# Editing an antibody Fv against MAGI-2

The starting design was an antibody Fv modelled against a domain of the scaffolding protein MAGI-2 (Membrane Associated Guanylate Kinase Inverted-2). All structures and binding effects were computed rather than measured, and may be mistaken.

Target sequence: GSSGSSGYKELDVHLRRMESGFGFRILGGDEPGQPILIGAVIAMGSADRDGRLHPGDELVYVDGIPVAGKTHRYVIDLMHHAARNGQVNLTVRRKVLSGPSSG

Starting design: VH: QVQLVQSGPEVKKPGASVKVSCKASGYTFTHSWISWVRQAPGQGLEWLGWISPNIGLTNYAQKFQGRVTMTTDTSTSTASMELRSLRSDDTAVYYCAREEPIDTPRHVFGNIRTLDPWGQGTLVTVSS VL: DIQMTQSPVSLSASVGDRVTITCRASQSVGRSLNWYQQKPGRAPKLLIYYASNLQTGGPSRFSGRGSETEFSLTISSLQPEDFATYYCQQDYSSSLTFGQGTKLEIK

Co-folded model of the target and the binder:
Amino acid sequence: GSSGSSGYKELDVHLRRMESGFGFRILGGDEPGQPILIGAVIAMGSADRDGRLHPGDELVYVDGIPVAGKTHRYVIDLMHHAARNGQVNLTVRRKVLSGPSSG
Amino acid sequence: QVQLVQSGPEVKKPGASVKVSCKASGYTFTHSWISWVRQAPGQGLEWLGWISPNIGLTNYAQKFQGRVTMTTDTSTSTASMELRSLRSDDTAVYYCAREEPIDTPRHVFGNIRTLDPWGQGTLVTVSS
Amino acid sequence: DIQMTQSPVSLSASVGDRVTITCRASQSVGRSLNWYQQKPGRAPKLLIYYASNLQTGGPSRFSGRGSETEFSLTISSLQPEDFATYYCQQDYSSSLTFGQGTKLEIK
């Protein structure tokens, strides 16, 4: 058999709100334990122009507030609060794959 | 149907405080924010602030910082606004309104927000 | 705070008239502007959001236009139930502000 090992990297992403918003959607948080993920990144929006967010990244902080274990709605509200402030600091976690091993 | 029903009219003396309540029904209370807006007799609309029942955050208009406190009770789906150190120019109808952000395929976490619906209003009269 | 200035302050018109009310922002608000209708003794009611979107159930004779600093609300053929005060409101900044209102009266 084979076993893979994986690590994660965290990225801090600062976005300024454009008139069209921050330009990404979230998924998850609909059931207990389900992580909050970056979903679609809207073309030509703030997140797209920044370039660092990828669909599938796990969202772990919004403006320093942890979102692990939080509901989808809770995180939506935090993002709308950030939108009113005109900017947001996000921390995301991304899986970094190492090569497969033989077994 | 979504409804916001406010407490009855109040008559207060200068220096007192008033608390106006707003009971929500017809939607999940924690899914929307509540804004408070007042209207002095014969005058326009003035925003006082908002509160998010779900995340517990508030934002008050600068003019009212230090005099206003907004709270919610999720078990009764009720928002409250307390205005302290009342003056005669605080005489107004006070409204609560559901503040709802609208996201679209092209505008996500942006500036599309509405106040809809509004409560029926609560007249607060401040007189000596 | 972003100041919103409406014009005219009051307007007299006849049933069937086309009327236009304007709203100017002291700085750009993009398209983040709403319109409310308020009849005497009643709470305001959302009419137009995001500059040009008619609220569900609103009459099609109402339309909104504009962006940045200049906005207008047009009623294409005035009806008796349209006599009210109209307010613009920006939602671009964290502090919401309203225009001073335009009172529309029957002539």

The prefixes H: and L: mark heavy- and light-chain residues; target residues have none. Numbering runs sequentially along each chain.

The heavy chain supplied most of the interface. CDR-H1 and CDR-H2 lay along the target helix spanning Arg73 to Arg84. In CDR-H3, H:Val108 formed backbone hydrogen bonds with the loop at Ser20, Phe22 and Gly23, while H:Phe109 nestled among Phe22, Phe24, Ile76, Met79 and His80. The light chain reached Arg17, Glu19 and Arg84.

## Variant 1

Aspartate in place of H:Glu99 increased predicted affinity. Both side chains formed a salt bridge from CDR-H3 to Arg84, so the shorter acid may have held the same charge pair with less flexibility or crowding. This variant became the parent, the design on which further edits were made.

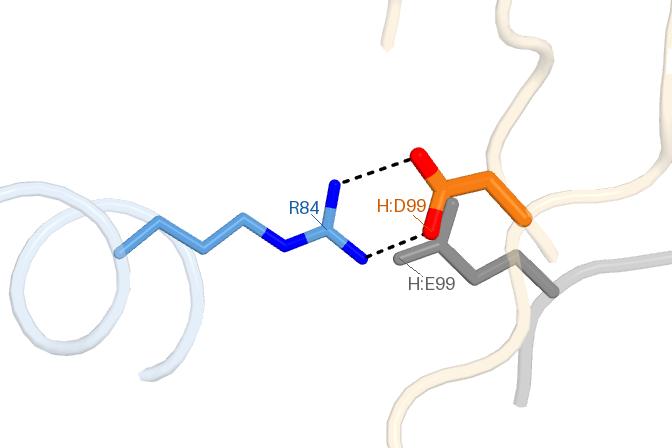
Aspartate in place of H:Glu99 beside Arg84, with the old side chain gray, the new one orange and target residues blue. Dashes in these pictures mark polar contacts in a single prediction; the text goes by what most predictions agree on, which may be fewer bonds.

## Variant 2

Aspartate in place of H:Ser32, alanine in place of H:Ser52, glutamate in place of H:Asp99 and valine in place of H:Glu100 were together predicted to weaken binding. The restored glutamate still paired with Arg84, but H:Trp33 lost contact with that arginine. None of the other new residues engaged the target steadily. Reversing the earlier gain plausibly contributed, and the parent was retained.

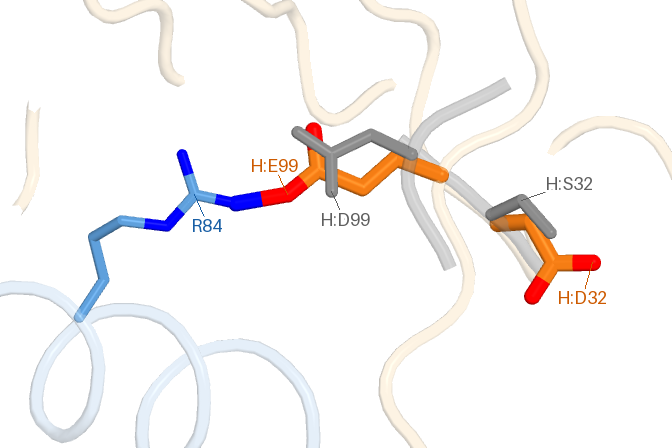
Glutamate in place of H:Asp99 and aspartate in place of H:Ser32, shown with Arg84.

## Variant 3

With serine in place of H:Thr104 and tryptophan in place of H:Phe109, the Fv was predicted to bind far worse. In the parent, H:Thr104 only grazed Arg25, whereas H:Phe109 occupied the largely hydrophobic pocket beside the helix. The larger indole may not have fitted, but the variant could not be placed reliably on the target, leaving the cause uncertain. Both edits were dropped.

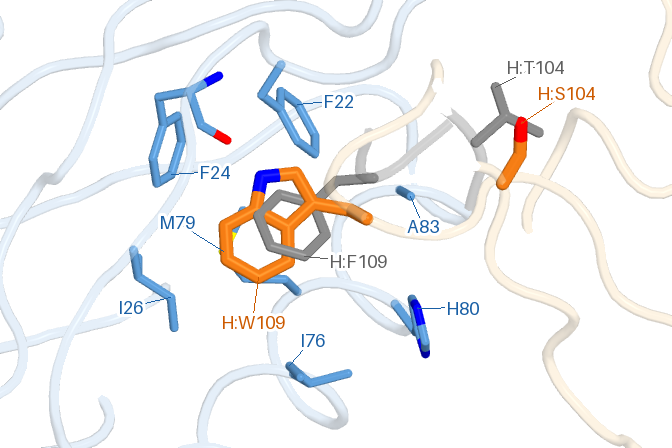
Tryptophan in place of H:Phe109 and serine in place of H:Thr104, with Phe22, Phe24, Ile76, Met79 and His80.

## Variant 4

Proline in place of H:His31, glycine in place of H:Trp50, asparagine in place of H:Thr104 and aspartate in place of L:Tyr92 sharply decreased predicted affinity and were discarded. No dependable binding geometry emerged. Previously, H:His31 had rested against Arg73, H:Trp50 had covered His81 and Arg84, and L:Tyr92 had made a backbone hydrogen bond to Arg17. Removing so much aromatic surface was a likely cost, although no single edit could be blamed.

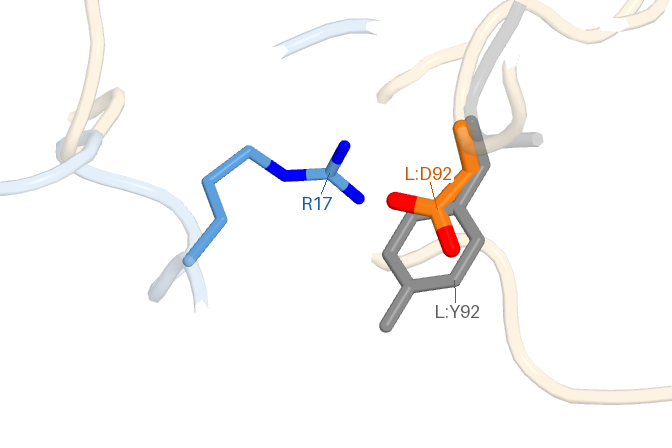
Aspartate in place of L:Tyr92 near Arg17, with the variant overlaid on the parent's pose.

## Variant 5

Threonine in place of H:His107 and phenylalanine in place of H:Arg113 were predicted to strengthen binding. The threonine preserved contact with Ser20 and added a hydrogen bond to the Glu19 backbone. The phenylalanine lay against His80 and Arg84, removing a positive charge that had probably repelled Arg84. Meanwhile, L:Tyr92 settled against Arg17, and L:Tyr50 lost its hydrogen bond to Glu19. Either CDR-H3 edit could have supplied the gain, and both entered the parent.

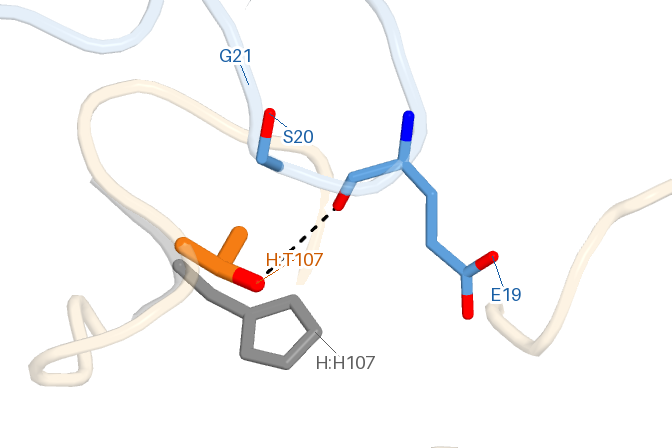
Threonine in place of H:His107 beside Glu19, Ser20 and Gly21.

## Variant 6

Alanine in place of both H:Ser52 and L:Ser94 was predicted to be advantageous, and the pair was carried forward. The CDR-H2 edit removed a marginal contact with Asp77, while the CDR-L3 edit preserved a backbone hydrogen bond with Arg84. Neither hydroxyl appeared necessary, but the contacts did not explain the improvement.

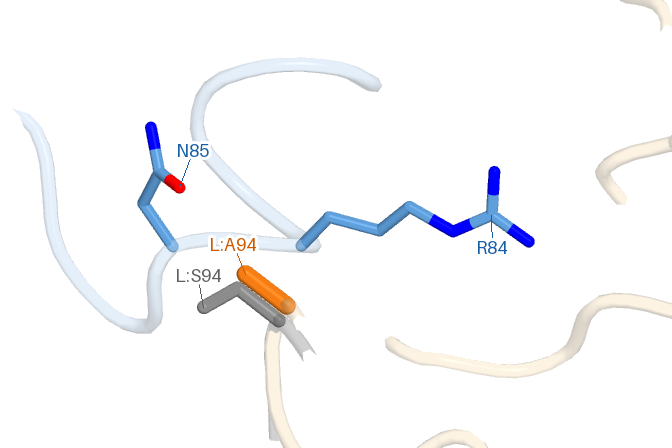
Alanine in place of L:Ser94 near Arg84 and Asn85.

## Variant 7

Phenylalanine in place of H:Asn111 was predicted to be severely damaging. The asparagine had leaned on Arg17; the ring also reached Glu19 and Gly21. However, H:Thr107 lost its hold on Glu19 and Ser20, H:Val108 lost its backbone bond with Gly23, and the framework's L:Glu68 came near the similarly charged Glu19. The added bulk apparently disturbed the pairing of CDR-H3 with the target loop. The parent kept its asparagine.

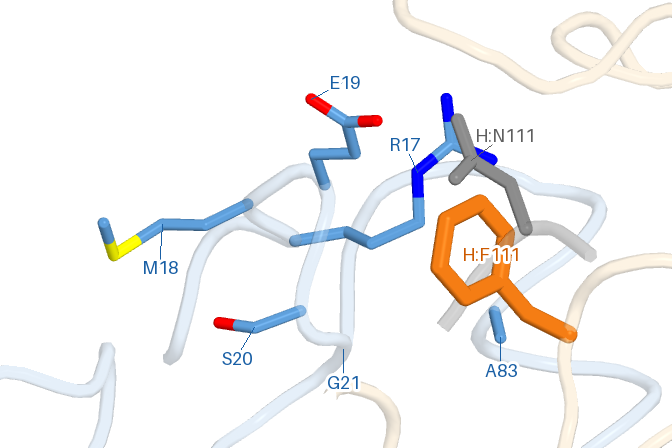
Phenylalanine in place of H:Asn111, with Arg17 through Gly21 and Ala83.

## Variant 8

Phenylalanine in place of H:Trp33, tyrosine in place of H:Leu57, valine in place of H:Thr104 and isoleucine in place of H:Phe113 were predicted to weaken binding greatly. In the parent, H:Thr104 made a backbone hydrogen bond to Arg25, and the other three residues collectively covered His80, His81 and Arg84. Reshaping them together may have spoiled the fit against the helix, but there was no trustworthy complex to inspect. None was adopted.

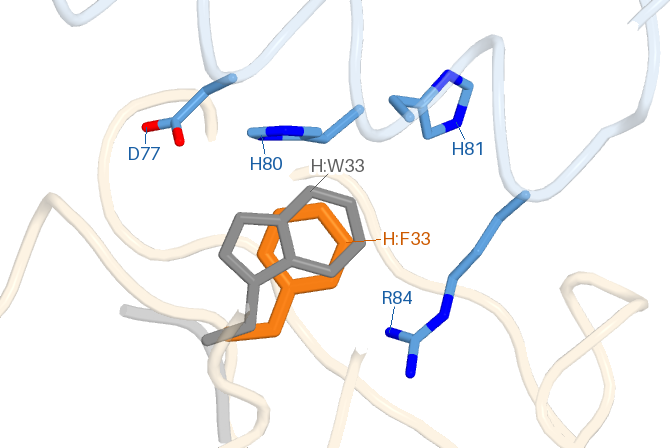
Phenylalanine in place of H:Trp33, overlaid on the parent's pose, with Asp77, His80, His81 and Arg84.

## Variant 9

Leucine in place of H:Glu100 left predicted affinity essentially unchanged. Neither side chain made lasting contact with the target, which probably explained why this CDR-H3 position accepted a hydrophobic residue for a charged one. The parent stayed as it was.

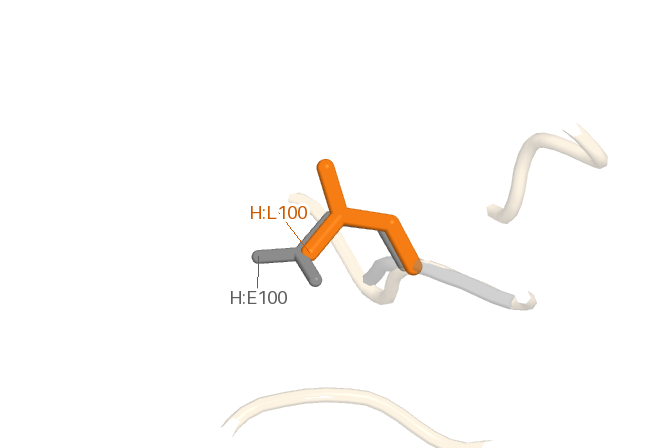
Leucine in place of H:Glu100, with no target residue close enough to draw.

## Variant 10

A variant with leucine in place of H:Val108, serine in place of H:Phe109, tyrosine in place of L:Arg31 and phenylalanine in place of L:Asp91 was predicted to bind much worse and was set aside. Both heavy-chain positions lost their backbone bonds to the target loop, and the small, polar serine merely skimmed the pocket that phenylalanine had filled. The salt bridge from L:Asp91 to Arg84 also vanished, while L:Tyr31, like the arginine, only brushed Glu19. Losing the CDR-H3 anchor was the likeliest cause, though it was not tested separately.

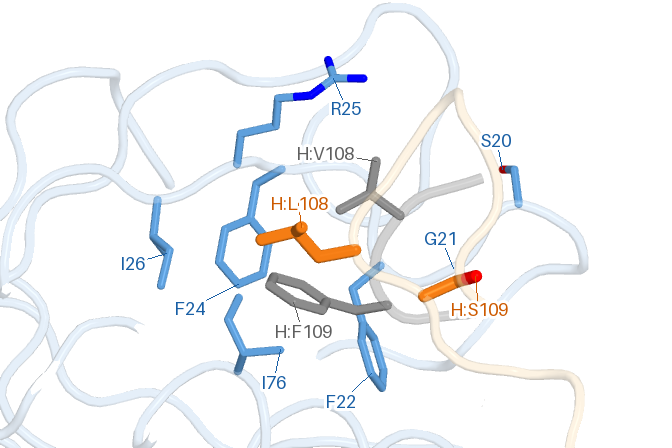
Leucine in place of H:Val108 and serine in place of H:Phe109, with Ser20, Phe22, Phe24, Arg25 and Ile76.

## Variant 11

Glutamate in place of H:Arg106 and glycine in place of L:Ser93 were predicted to be tolerated, without a clear gain. Before and after, these positions made only glancing contact with Ser20 and Arg84, respectively. Even a charge reversal seemed to matter little at this edge of the interface, and the parent was unchanged.

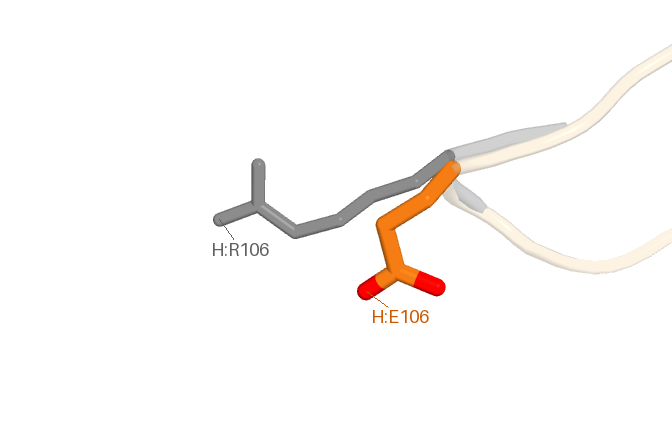
Glutamate in place of H:Arg106, with no target residue within drawing range.

## Variant 12

With asparagine in place of L:Leu96, predicted affinity decreased. A faint contact with Arg84 disappeared, and H:Val108 drew away from Ile42. The CDR-L3 leucine may have supported neighbouring loops through hydrophobic packing that a polar amide could not supply. It remained in the parent.

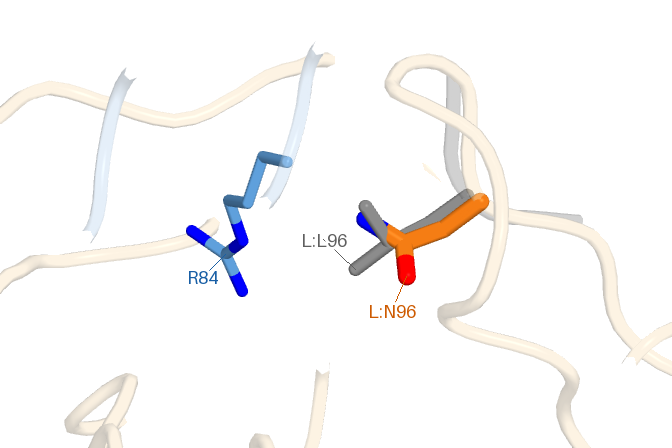
Asparagine in place of L:Leu96, shown with Arg84.

## Variant 13

Aspartate in place of H:Ser32 and glycine in place of L:Ser93 made no appreciable difference to predicted binding and were not retained. The CDR-H1 position still lacked a steady target contact, and the glycine stayed at the fringe of Arg84. This suggested that H:Asp32 had not been the main liability in variant 2.

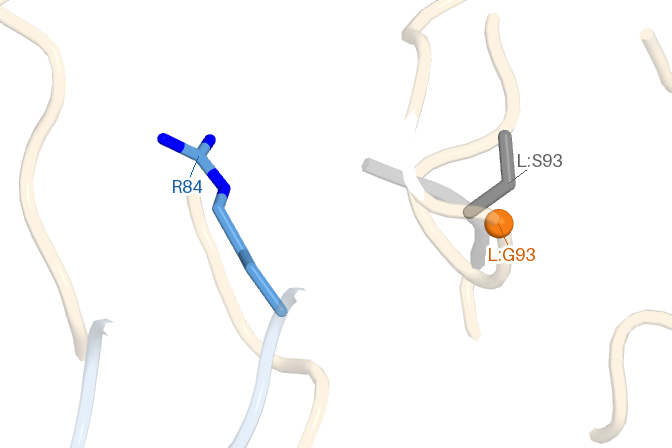
Glycine in place of L:Ser93 near Arg84.

## Variant 14

Glutamate in place of H:Arg106, tryptophan in place of H:Thr114, serine in place of L:Asp91 and glycine in place of L:Ser93 increased predicted affinity, giving a new parent. H:Glu106 and L:Gly93 remained peripheral, and H:Trp114, like the threonine, had no steady target contact. The L:Asp91 salt bridge to Arg84 was lost, as was the H:Thr107 hydrogen bond to Glu19. In exchange, H:Trp33 gained packing against Asp77, H:Ile55 against His81 and H:Asn111 against Ala83.

Because the peripheral pair had been neutral in variant 11, H:Trp114, L:Ser91 or both probably contributed, perhaps by reseating the loops against the helix.

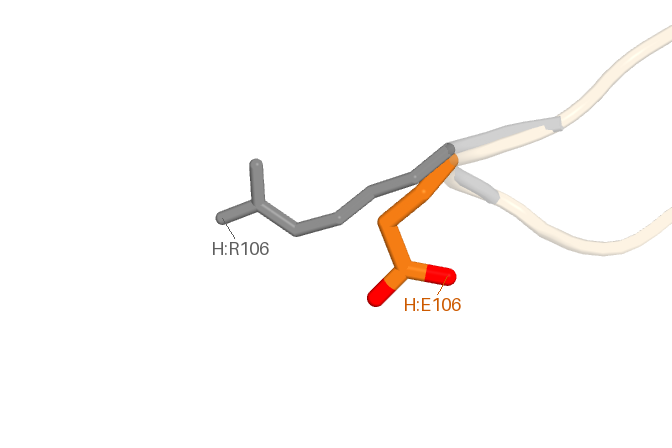
Glutamate in place of H:Arg106, with no target residue near enough to show.

## Variant 15

Serine in place of H:Thr104 was predicted to weaken binding and was rejected. Both residues only grazed Arg25, but H:Asn111 lost its contact with Ala83. Threonine's extra methyl group may have helped shape CDR-H3. This result also cautioned against blaming tryptophan alone for variant 3.

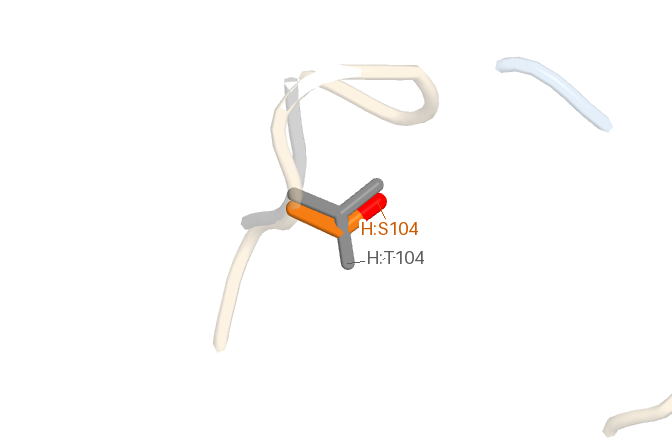
Serine in place of H:Thr104, with no target residue close enough to draw.

## The resulting design

Variant 14 was the best overall, predicted to bind far better than the starting design. It carried H:Ala52, H:Asp99, H:Glu106, H:Thr107, H:Phe113, H:Trp114, L:Ser91, L:Gly93 and L:Ala94, and its interface was modelled with confidence.

Final design: VH: QVQLVQSGPEVKKPGASVKVSCKASGYTFTHSWISWVRQAPGQGLEWLGWIAPNIGLTNYAQKFQGRVTMTTDTSTSTASMELRSLRSDDTAVYYCARDEPIDTPETVFGNIFWLDPWGQGTLVTVSS VL: DIQMTQSPVSLSASVGDRVTITCRASQSVGRSLNWYQQKPGRAPKLLIYYASNLQTGGPSRFSGRGSETEFSLTISSLQPEDFATYYCQQSYGASLTFGQGTKLEIK

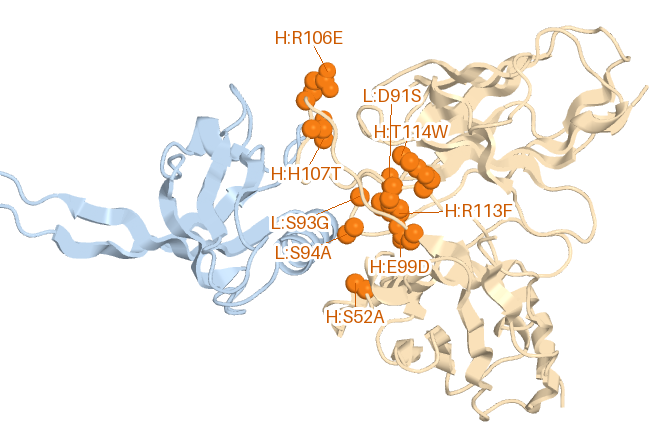
The final complex, with the target pale blue, the binder pale orange and side chains that differ from the start as orange spheres.

## What the predictions favored

At the target loop and adjoining pocket, the predictions favored backbone pairing through H:Val108 and a well-fitting aromatic ring at H:Phe109. Along the helix, the preferred designs kept broad aromatic or aliphatic surfaces at H:Trp33, H:Trp50, H:Ile55 and H:Leu57, with hydrogen bonds from H:Asn54 to Asp77 and from H:Asp103 to His80. Arg84 was best served by a short acid at H:Asp99 and, within a combined edit, uncharged H:Phe113 instead of arginine. The additional acid at L:Asp91 appeared dispensable.

The predictions argued against a bulky ring in place of H:Asn111, against combinations that reshaped the aromatic anchors, and against trimming H:Thr104 to serine or making L:Leu96 polar. Those last two residues had little side-chain contact with the target, but probably helped hold the binding loops in shape.